# Side-chain swaps in a minibinder against 6-phospho-beta-glucosidase

This site on a bacterial 6-phospho-beta-glucosidase mixes hydrophobic side chains with charged ones across helices, strands and loops. A binder must cover the nonpolar surface without stranding polar groups that water would otherwise satisfy. All structures and binding effects described here are computed predictions and may be mistaken.

Target sequence: MLREHDLLPKIEPSDCQLIANGVVDLLGVNYYQPRRVKAKDIPTPQRQVKTPEDLFSFYEMPGRKVNPHRGWEIYEKGLYDILTDLKQNYGNIPCYISENGMGVEGEEQFSTPSGRVEDEYRIEFIREHLKWLHRALQEGCNCKGYHLWTFIDCWSWLNAYKNRYGLVRLNIADQSRVIKKSGYWFADVARQNGFN

Starting binder, 79 residues: MLSISIIKINGKLTLVIVIPYRYINDDGDTLDVTYILLINRQKDGSLRIMMIKFERYKSKDGDDDDTIRFVFITLIDVV

This is the structural model for those sequences.
């Protein structure tokens, strides 16, 4: 719990300059899911704090919408909340959505016999986030663009190809590539600068 | 070194936590990672944390690959 005084280091005047020196001309926003946090039962010693996750325990909000193929919360309005908070409280600093996307385990189960993945769930995820982005832009938020994560399924050391994020499926055995339904949909969105 | 401050941003007092950490590889290259947590009270009384991440890579030889900076924002609600 952060309410206990004396658990926090002394505030130094030079620390305010660190924030100013760390500000860039264009802020990248990576948004996949909200994080819900609570105080740790046993605080991490200050010298051992390397990441924000050393300060908090995570909390799973009851009643949250969940991606059933990954277990992550889906909260599309969170993109709007970030952008409006930047506008209202942080001088509407220019930003760019650098990552937003949906990871899916066992995605081959949604393939047609031709190998095309029918990923309606990913289309819905992206569409709803883009609706909230559009609302934020209409309200004057200073977001310069949107970059989906990701074009093609990629490998990770921890999970290999278990969690697929791509608009294009990669067949690991022969390196062939098949555009998913979401890939065709997203191409149309980009061409038309919109969707229904 | 962890630091905590209160600064005025856009007319509003904001609690700021800065978490810098330096990684050094066997070749002497450095990766500086800095997290900045901006903590504000919402209209409903709840706390929201905006987390910003900066990375700076520097080669041992002083080659100025100033250097990929990712800024990552997460919406964090304190329960």

Each mutant is made from, and compared with, the best design so far, called the current lead.

## The helical face and its surroundings

Mutant 1, p.Asn10Lys/p.Arg48Phe/p.Ile73Leu, is a large predicted loss. In the lead, loop residue Asn10 hydrogen-bonds to the backbone of target Gln88, Arg48 on strand 4 forms a salt bridge with target Asp81, and Ile73 on strand 5 rests against target Ile82. The mutant cannot be placed reliably. Phenylalanine cannot pair with a carboxylate, which may matter, but the swaps are not tested separately.

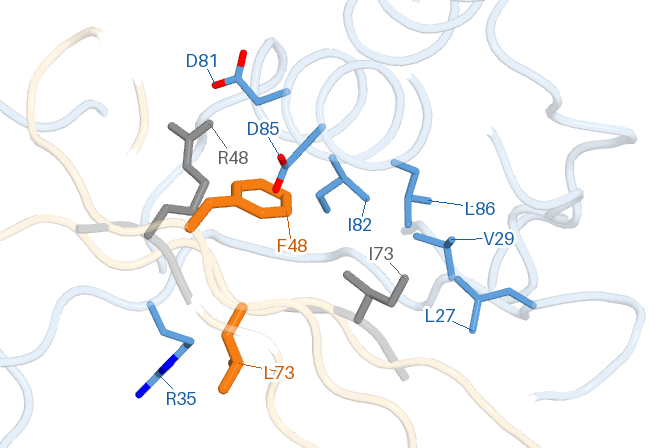
Swaps p.Ile73Leu/p.Arg48Phe overlaid on the lead's pose near target Asp81, Ile82 and Asp85, with old side chains gray, new ones orange and target residues blue. These views use one predicted model apiece and draw its polar contacts as dashes; only those that persist from model to model count as bonds in the text.

Mutant 2, p.Leu2Tyr/p.Ser3Ala/p.Asn40Tyr, leaves predicted binding about the same. In a shifted pose, binder loop residue 2 extends its reach from target Gln46 to Val49 and Leu55, while position 3 on strand 1 remains unengaged. On strand 3, Tyr40 hydrogen-bonds to target Asp85 instead of Tyr90. New hydrogen bonds elsewhere may be offset by binder Met50 leaving target Leu86.

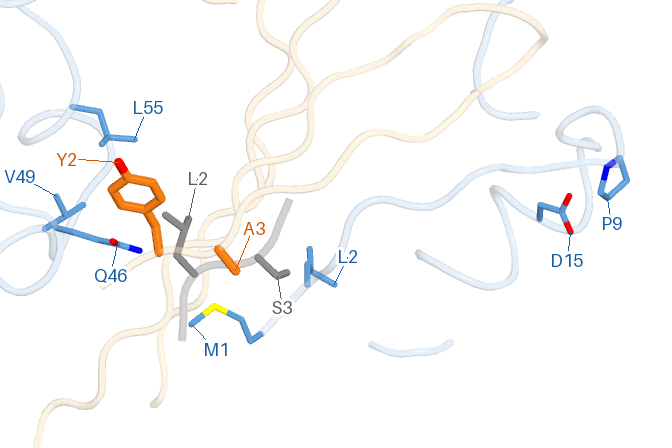
Swaps p.Leu2Tyr/p.Ser3Ala with target Gln46, Val49 and Leu55.

Mutant 3, p.Val79Ile, is about as likely to bind as the current lead, by the model. The binder's terminal valine makes a backbone hydrogen bond with target Val37 and touches Tyr59. Isoleucine holds neither steadily, suggesting that this end contributes little.

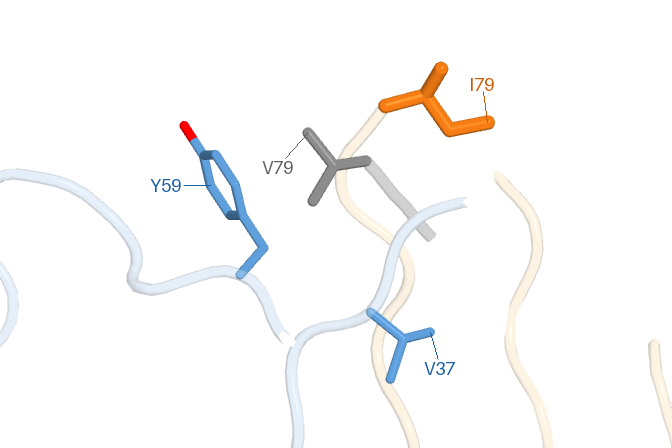
Swap p.Val79Ile with target Val37 and Tyr59.

Mutant 4, p.Ile7Leu, brings no clear predicted change. This strand 1 position keeps target Cys16 and adds Ile11, while binder Ile36 loses target Ile19. One hydrophobic contact appears to replace another.

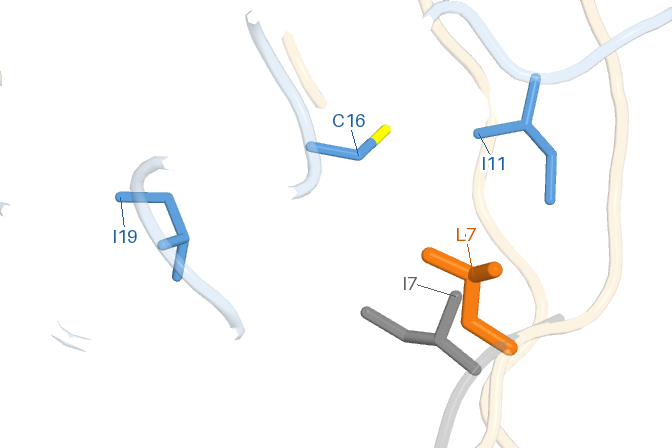
Swap p.Ile7Leu with target Ile11, Cys16 and Ile19.

## The hydrophobic patches

Mutant 5, p.Ile19Thr/p.Tyr35Gly/p.Val78Thr, is expected to be a far weaker binder. In the lead, Ile19 on strand 2 covers target Val49, Lys50, Pro52 and Leu55, and Tyr35 on strand 3 lies against Thr51 and Pro52. Val78 on strand 5 only grazes target Val37. No dependable pose emerges, plausibly because a polar threonine and a glycine strip away the nonpolar cover around the target's proline.

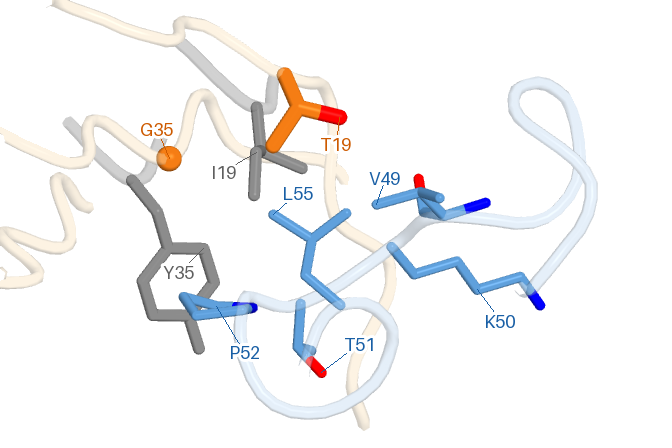
Swaps p.Ile19Thr/p.Tyr35Gly overlaid on the lead's pose beside target Val49, Lys50, Thr51, Pro52 and Leu55.

Mutant 6, p.Ser3Ala/p.Phe54Leu/p.Arg69Met, is an equally good predicted binder, or nearly so. Binder positions 3 and 69, the latter in a loop, have no stable target contact before or after. Leu54 on strand 4 newly reaches target Ile19, with no evident benefit.

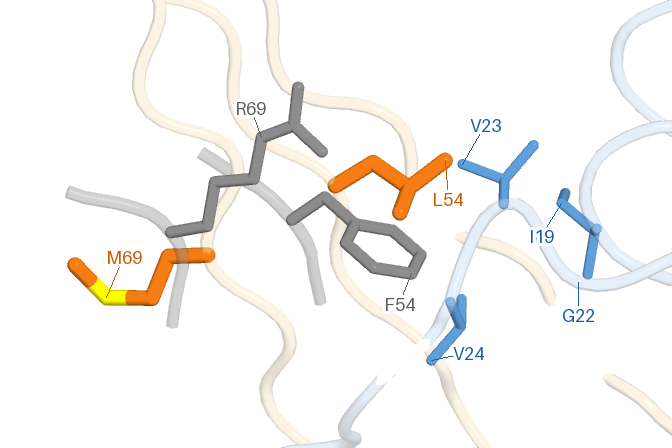
Swaps p.Phe54Leu/p.Arg69Met near target Ile19, Val23 and Val24.

Mutant 7, p.Ile19Thr/p.Met50Trp/p.Ile76Ala, is a predicted loss. Binder Thr19 merely brushes the patch that isoleucine covers, and Ala76 on strand 5 loosens the hold on target Val37. On strand 4, Trp50 retains target Asp85, Leu86 and Tyr90 and hydrogen-bonds to Asp85, but gives up Ile82. Binder Arg48 also loses its salt bridge. Thinner hydrophobic packing probably outweighs the new bond.

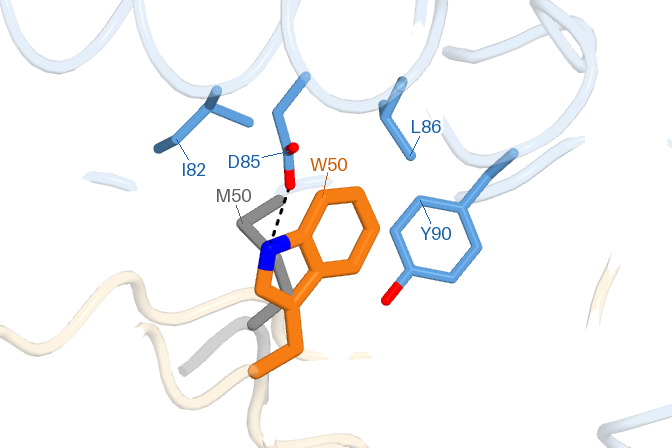
Swap p.Met50Trp with target Ile82, Asp85, Leu86 and Tyr90.

With mutant 8, p.Leu2Ile, predicted binding is essentially unchanged. The binder's loop residue adds target Val49 to its contact with Gln46, while binder Ile36 slips off target Ile19. Position 2 seems to accept differently shaped side chains.

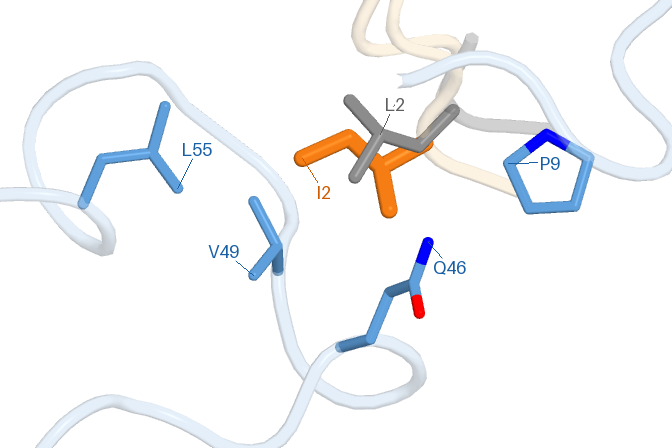
Swap p.Leu2Ile with target Gln46, Val49 and Leu55.

## The target's strands and neighboring surfaces

Mutant 9, p.Val71Ile, gives neither a predicted gain nor a loss. Valine in this binder loop lies loosely along target Leu27, Gly28 and Val29. The larger isoleucine meets target Asn30 in a shifted pose, but a polar amide probably offers it little reward.

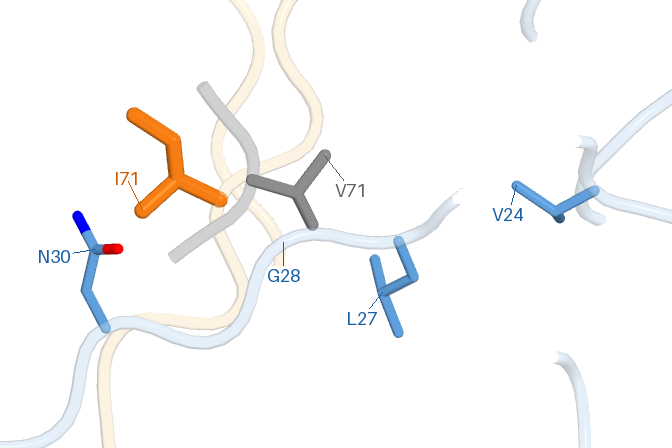
Swap p.Val71Ile with target Leu27, Gly28 and Asn30.

Mutant 10, p.Ile17Trp/p.Val71Asn/p.Ile76Glu, is much less likely to bind, by the model. In the lead, Ile17 on strand 2 skims target Leu55, Val71 is weakly engaged, and Ile76 sits against target Val37. The mutant's placement is too uncertain to interpret. A carboxylate facing valine could be costly, as could crowding by tryptophan.

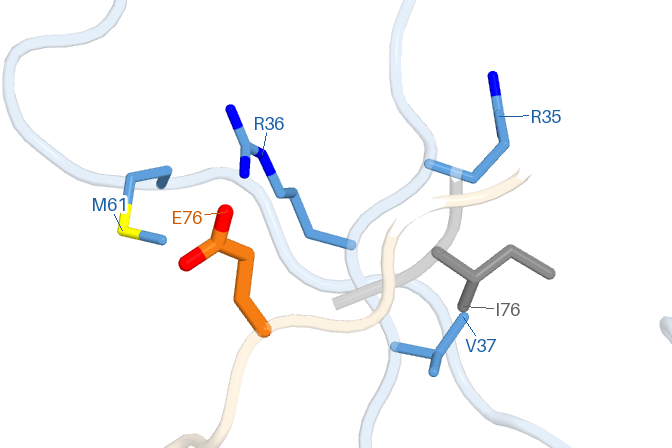
Swap p.Ile76Glu overlaid on the lead's pose near target Arg35, Arg36 and Val37.

Mutant 11, p.Ile4Val/p.Asn40Arg/p.Phe72Lys, is a predicted gain and becomes the current lead. Binder Arg40 keeps the hydrogen bond to target Tyr90, lies along Asn89 and Tyr90, and forms a salt bridge with Asp85. Its long, positively charged side chain seems suited to an aromatic ring beside an acid. Lys72 on strand 5 meets target Asn30, which phenylalanine hardly reaches, and position 4 on strand 1 loses its faint contacts.

The pose shifts, giving binder Ile73 a backbone hydrogen bond to target Gly28, while binder Arg48 loses its salt bridge to Asp81. No single swap can be credited.

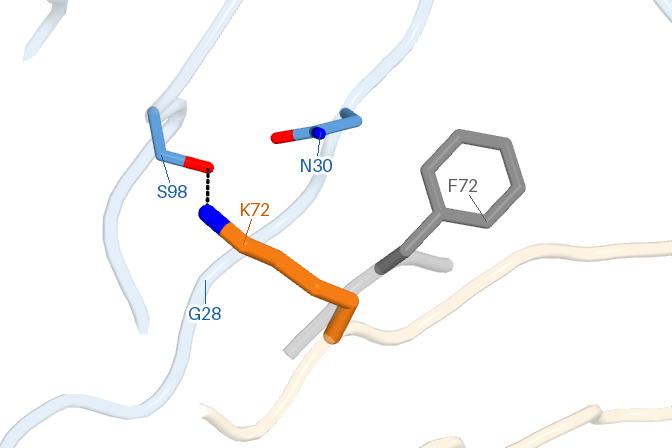
Swap p.Phe72Lys with target Gly28, Asn30 and Ser98.

Mutant 12, p.Ser5Leu/p.Tyr35Trp/p.Arg48Trp, is a poorer predicted binder. Previously unengaged position 5 on strand 1 now reaches target Ile11 and Cys16, and binder Trp48 presses against Asp81 and Asp85, which arginine only skirts in this lead. Binder Trp35 keeps target Pro52 but loses Thr51. The pose moves and the backbone bond from binder Ile73 to target Gly28 breaks, so the added bulk may be displacing the strand pairing.

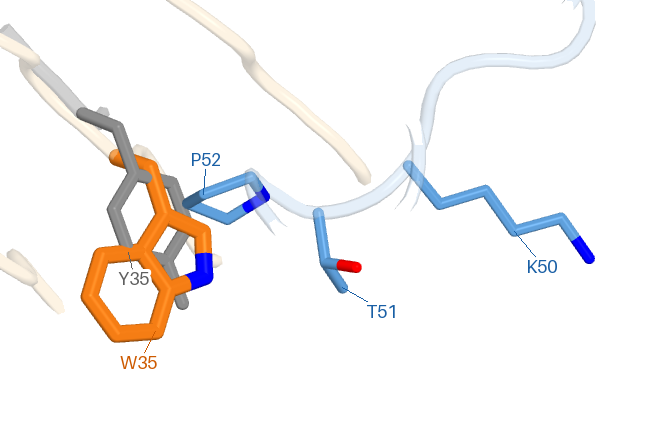
Swap p.Tyr35Trp with target Lys50, Thr51 and Pro52.

Mutant 13, p.Asp77Tyr, is expected to be a stronger binder and takes over as the current lead. Aspartate at this strand 5 position forms a salt bridge with target Arg36. Tyrosine instead lies against target Pro34, Arg36 and Asp81, hydrogen-bonds to Asp81, and preserves the backbone bonds to Arg35 and Val37. The pose adjusts, and binder Val78 leaves target Val37. A ring with a polar tip apparently serves this mixed surface better than a negative charge does.

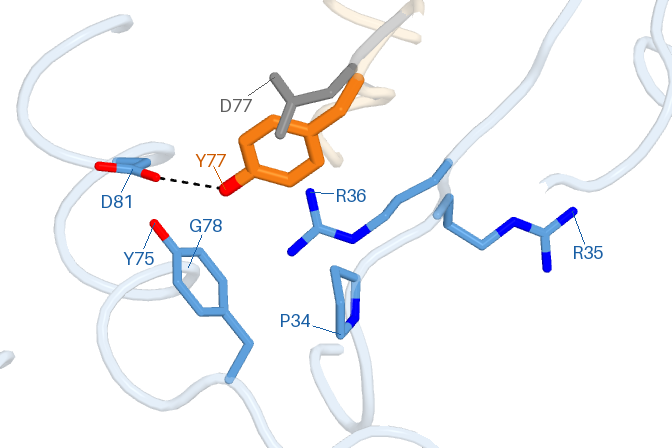
Swap p.Asp77Tyr with target Pro34, Arg35, Arg36 and Asp81.

## The binder's sheet and loops

Mutant 14, p.Ile9Ala/p.Tyr35Leu/p.Ile36Leu, is a large predicted loss. Ala9 on strand 1 no longer reaches target Tyr90. On strand 3, Leu35 keeps target Pro52 but drops Thr51, and Leu36 loses a marginal contact with target Ile19. As the pose shifts, binder Ile17 leaves target Leu55 and binder Ile19 leaves Val49 and Lys50. Weakening separate hydrophobic patches together is a likely cause.

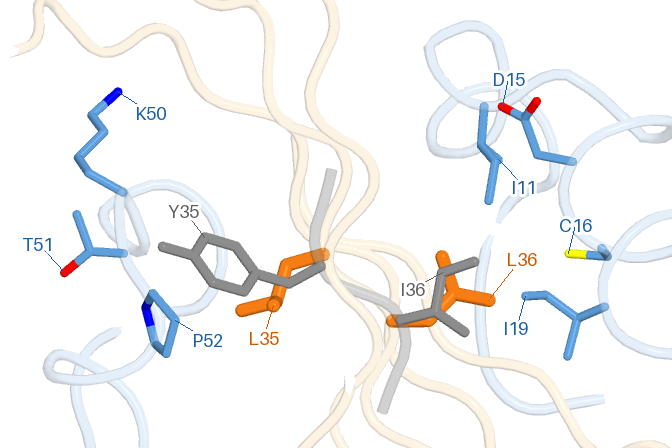
Swaps p.Tyr35Leu/p.Ile36Leu with target Ile19, Thr51 and Pro52.

For mutant 15, p.Leu13Val/p.Ile36Val/p.Met51Ala, the prediction stays level. Position 13 on strand 2 makes no lasting contact either way, binder Val36 loses the light touch on target Ile19, and Ala51 on strand 4 gives up target Pro52. These contacts appear dispensable, although a new hydrogen bond from binder Lys12 to target Asn89 may compensate.

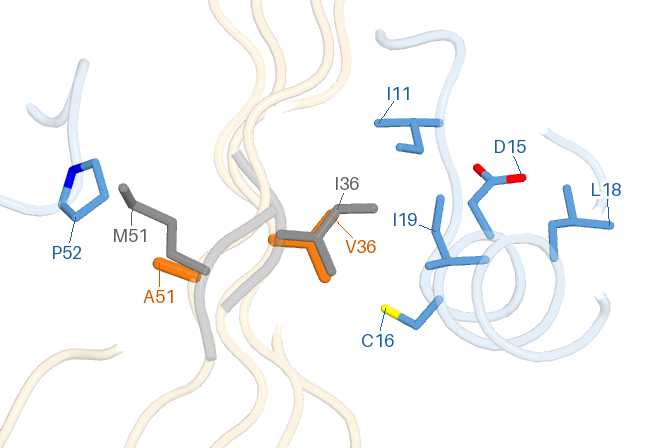
Swaps p.Ile36Val/p.Met51Ala with target Ile19 and Pro52.

Mutant 16, p.Val71Pro, is a better predicted binder and is carried forward. In the current lead, Val71 touches target Val24 and Leu27 and makes a backbone hydrogen bond with Gly28. Proline gives up the side-chain contacts but keeps the bond, while binder Phe70 gains target Gly28 and binder Ile73 gains Val29. Its ring may fix the loop in a shape that presents these neighbors well.

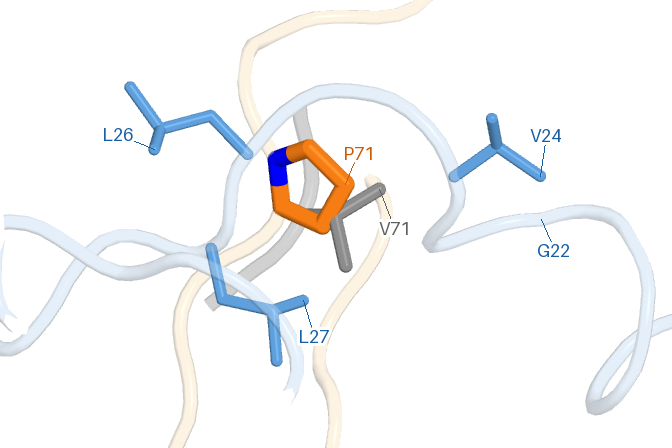
Swap p.Val71Pro with target Val24, Leu26 and Leu27.

## The whole interface

The best design overall is mutant 16, which carries p.Ile4Val/p.Asn40Arg/p.Val71Pro/p.Phe72Lys/p.Asp77Tyr. It is a far better predicted binder than the start, with a confidently modelled interface.

Final sequence: MLSVSIIKINGKLTLVIVIPYRYINDDGDTLDVTYILLIRRQKDGSLRIMMIKFERYKSKDGDDDDTIRFPKITLIYVV

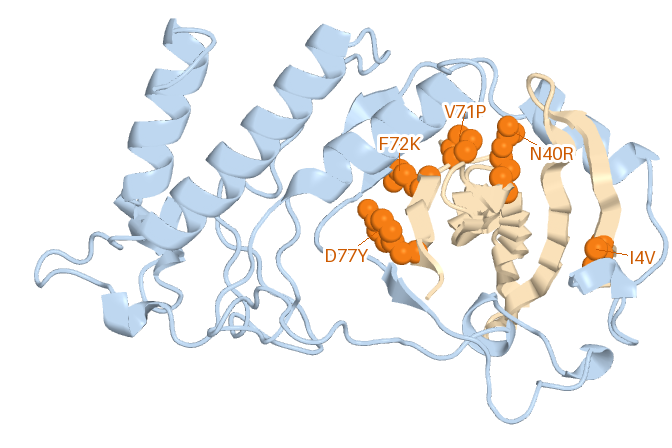
The final complex, with the target pale blue, the binder pale orange and side chains that differ from the start as orange spheres.

The predictions favor a binder whose strand 5 and preceding loop pair, backbone to backbone, with target Gly28, Arg35 and Val37. The clearest side-chain preferences, each shown by a lone swap, are proline at binder position 71 and tyrosine at 77.

They also favor keeping hydrophobic cover: binder Ile19 and Tyr35 around target Pro52, Ile9 and Met50 against target Tyr90, and Ile76 against target Val37. Near target Asp85 and Asn89, the preferred design has arginines at binder positions 48 and 40, respectively. These preferences rest on combined swaps and are less certain.

Changes to avoid, with the same caution, are small or polar residues at binder positions 9, 19 and 76, replacement of Tyr35, and aromatic residues at 48 facing the target's aspartates. Extra peripheral contacts from binder positions 2, 7 and 54 bring no predicted gain.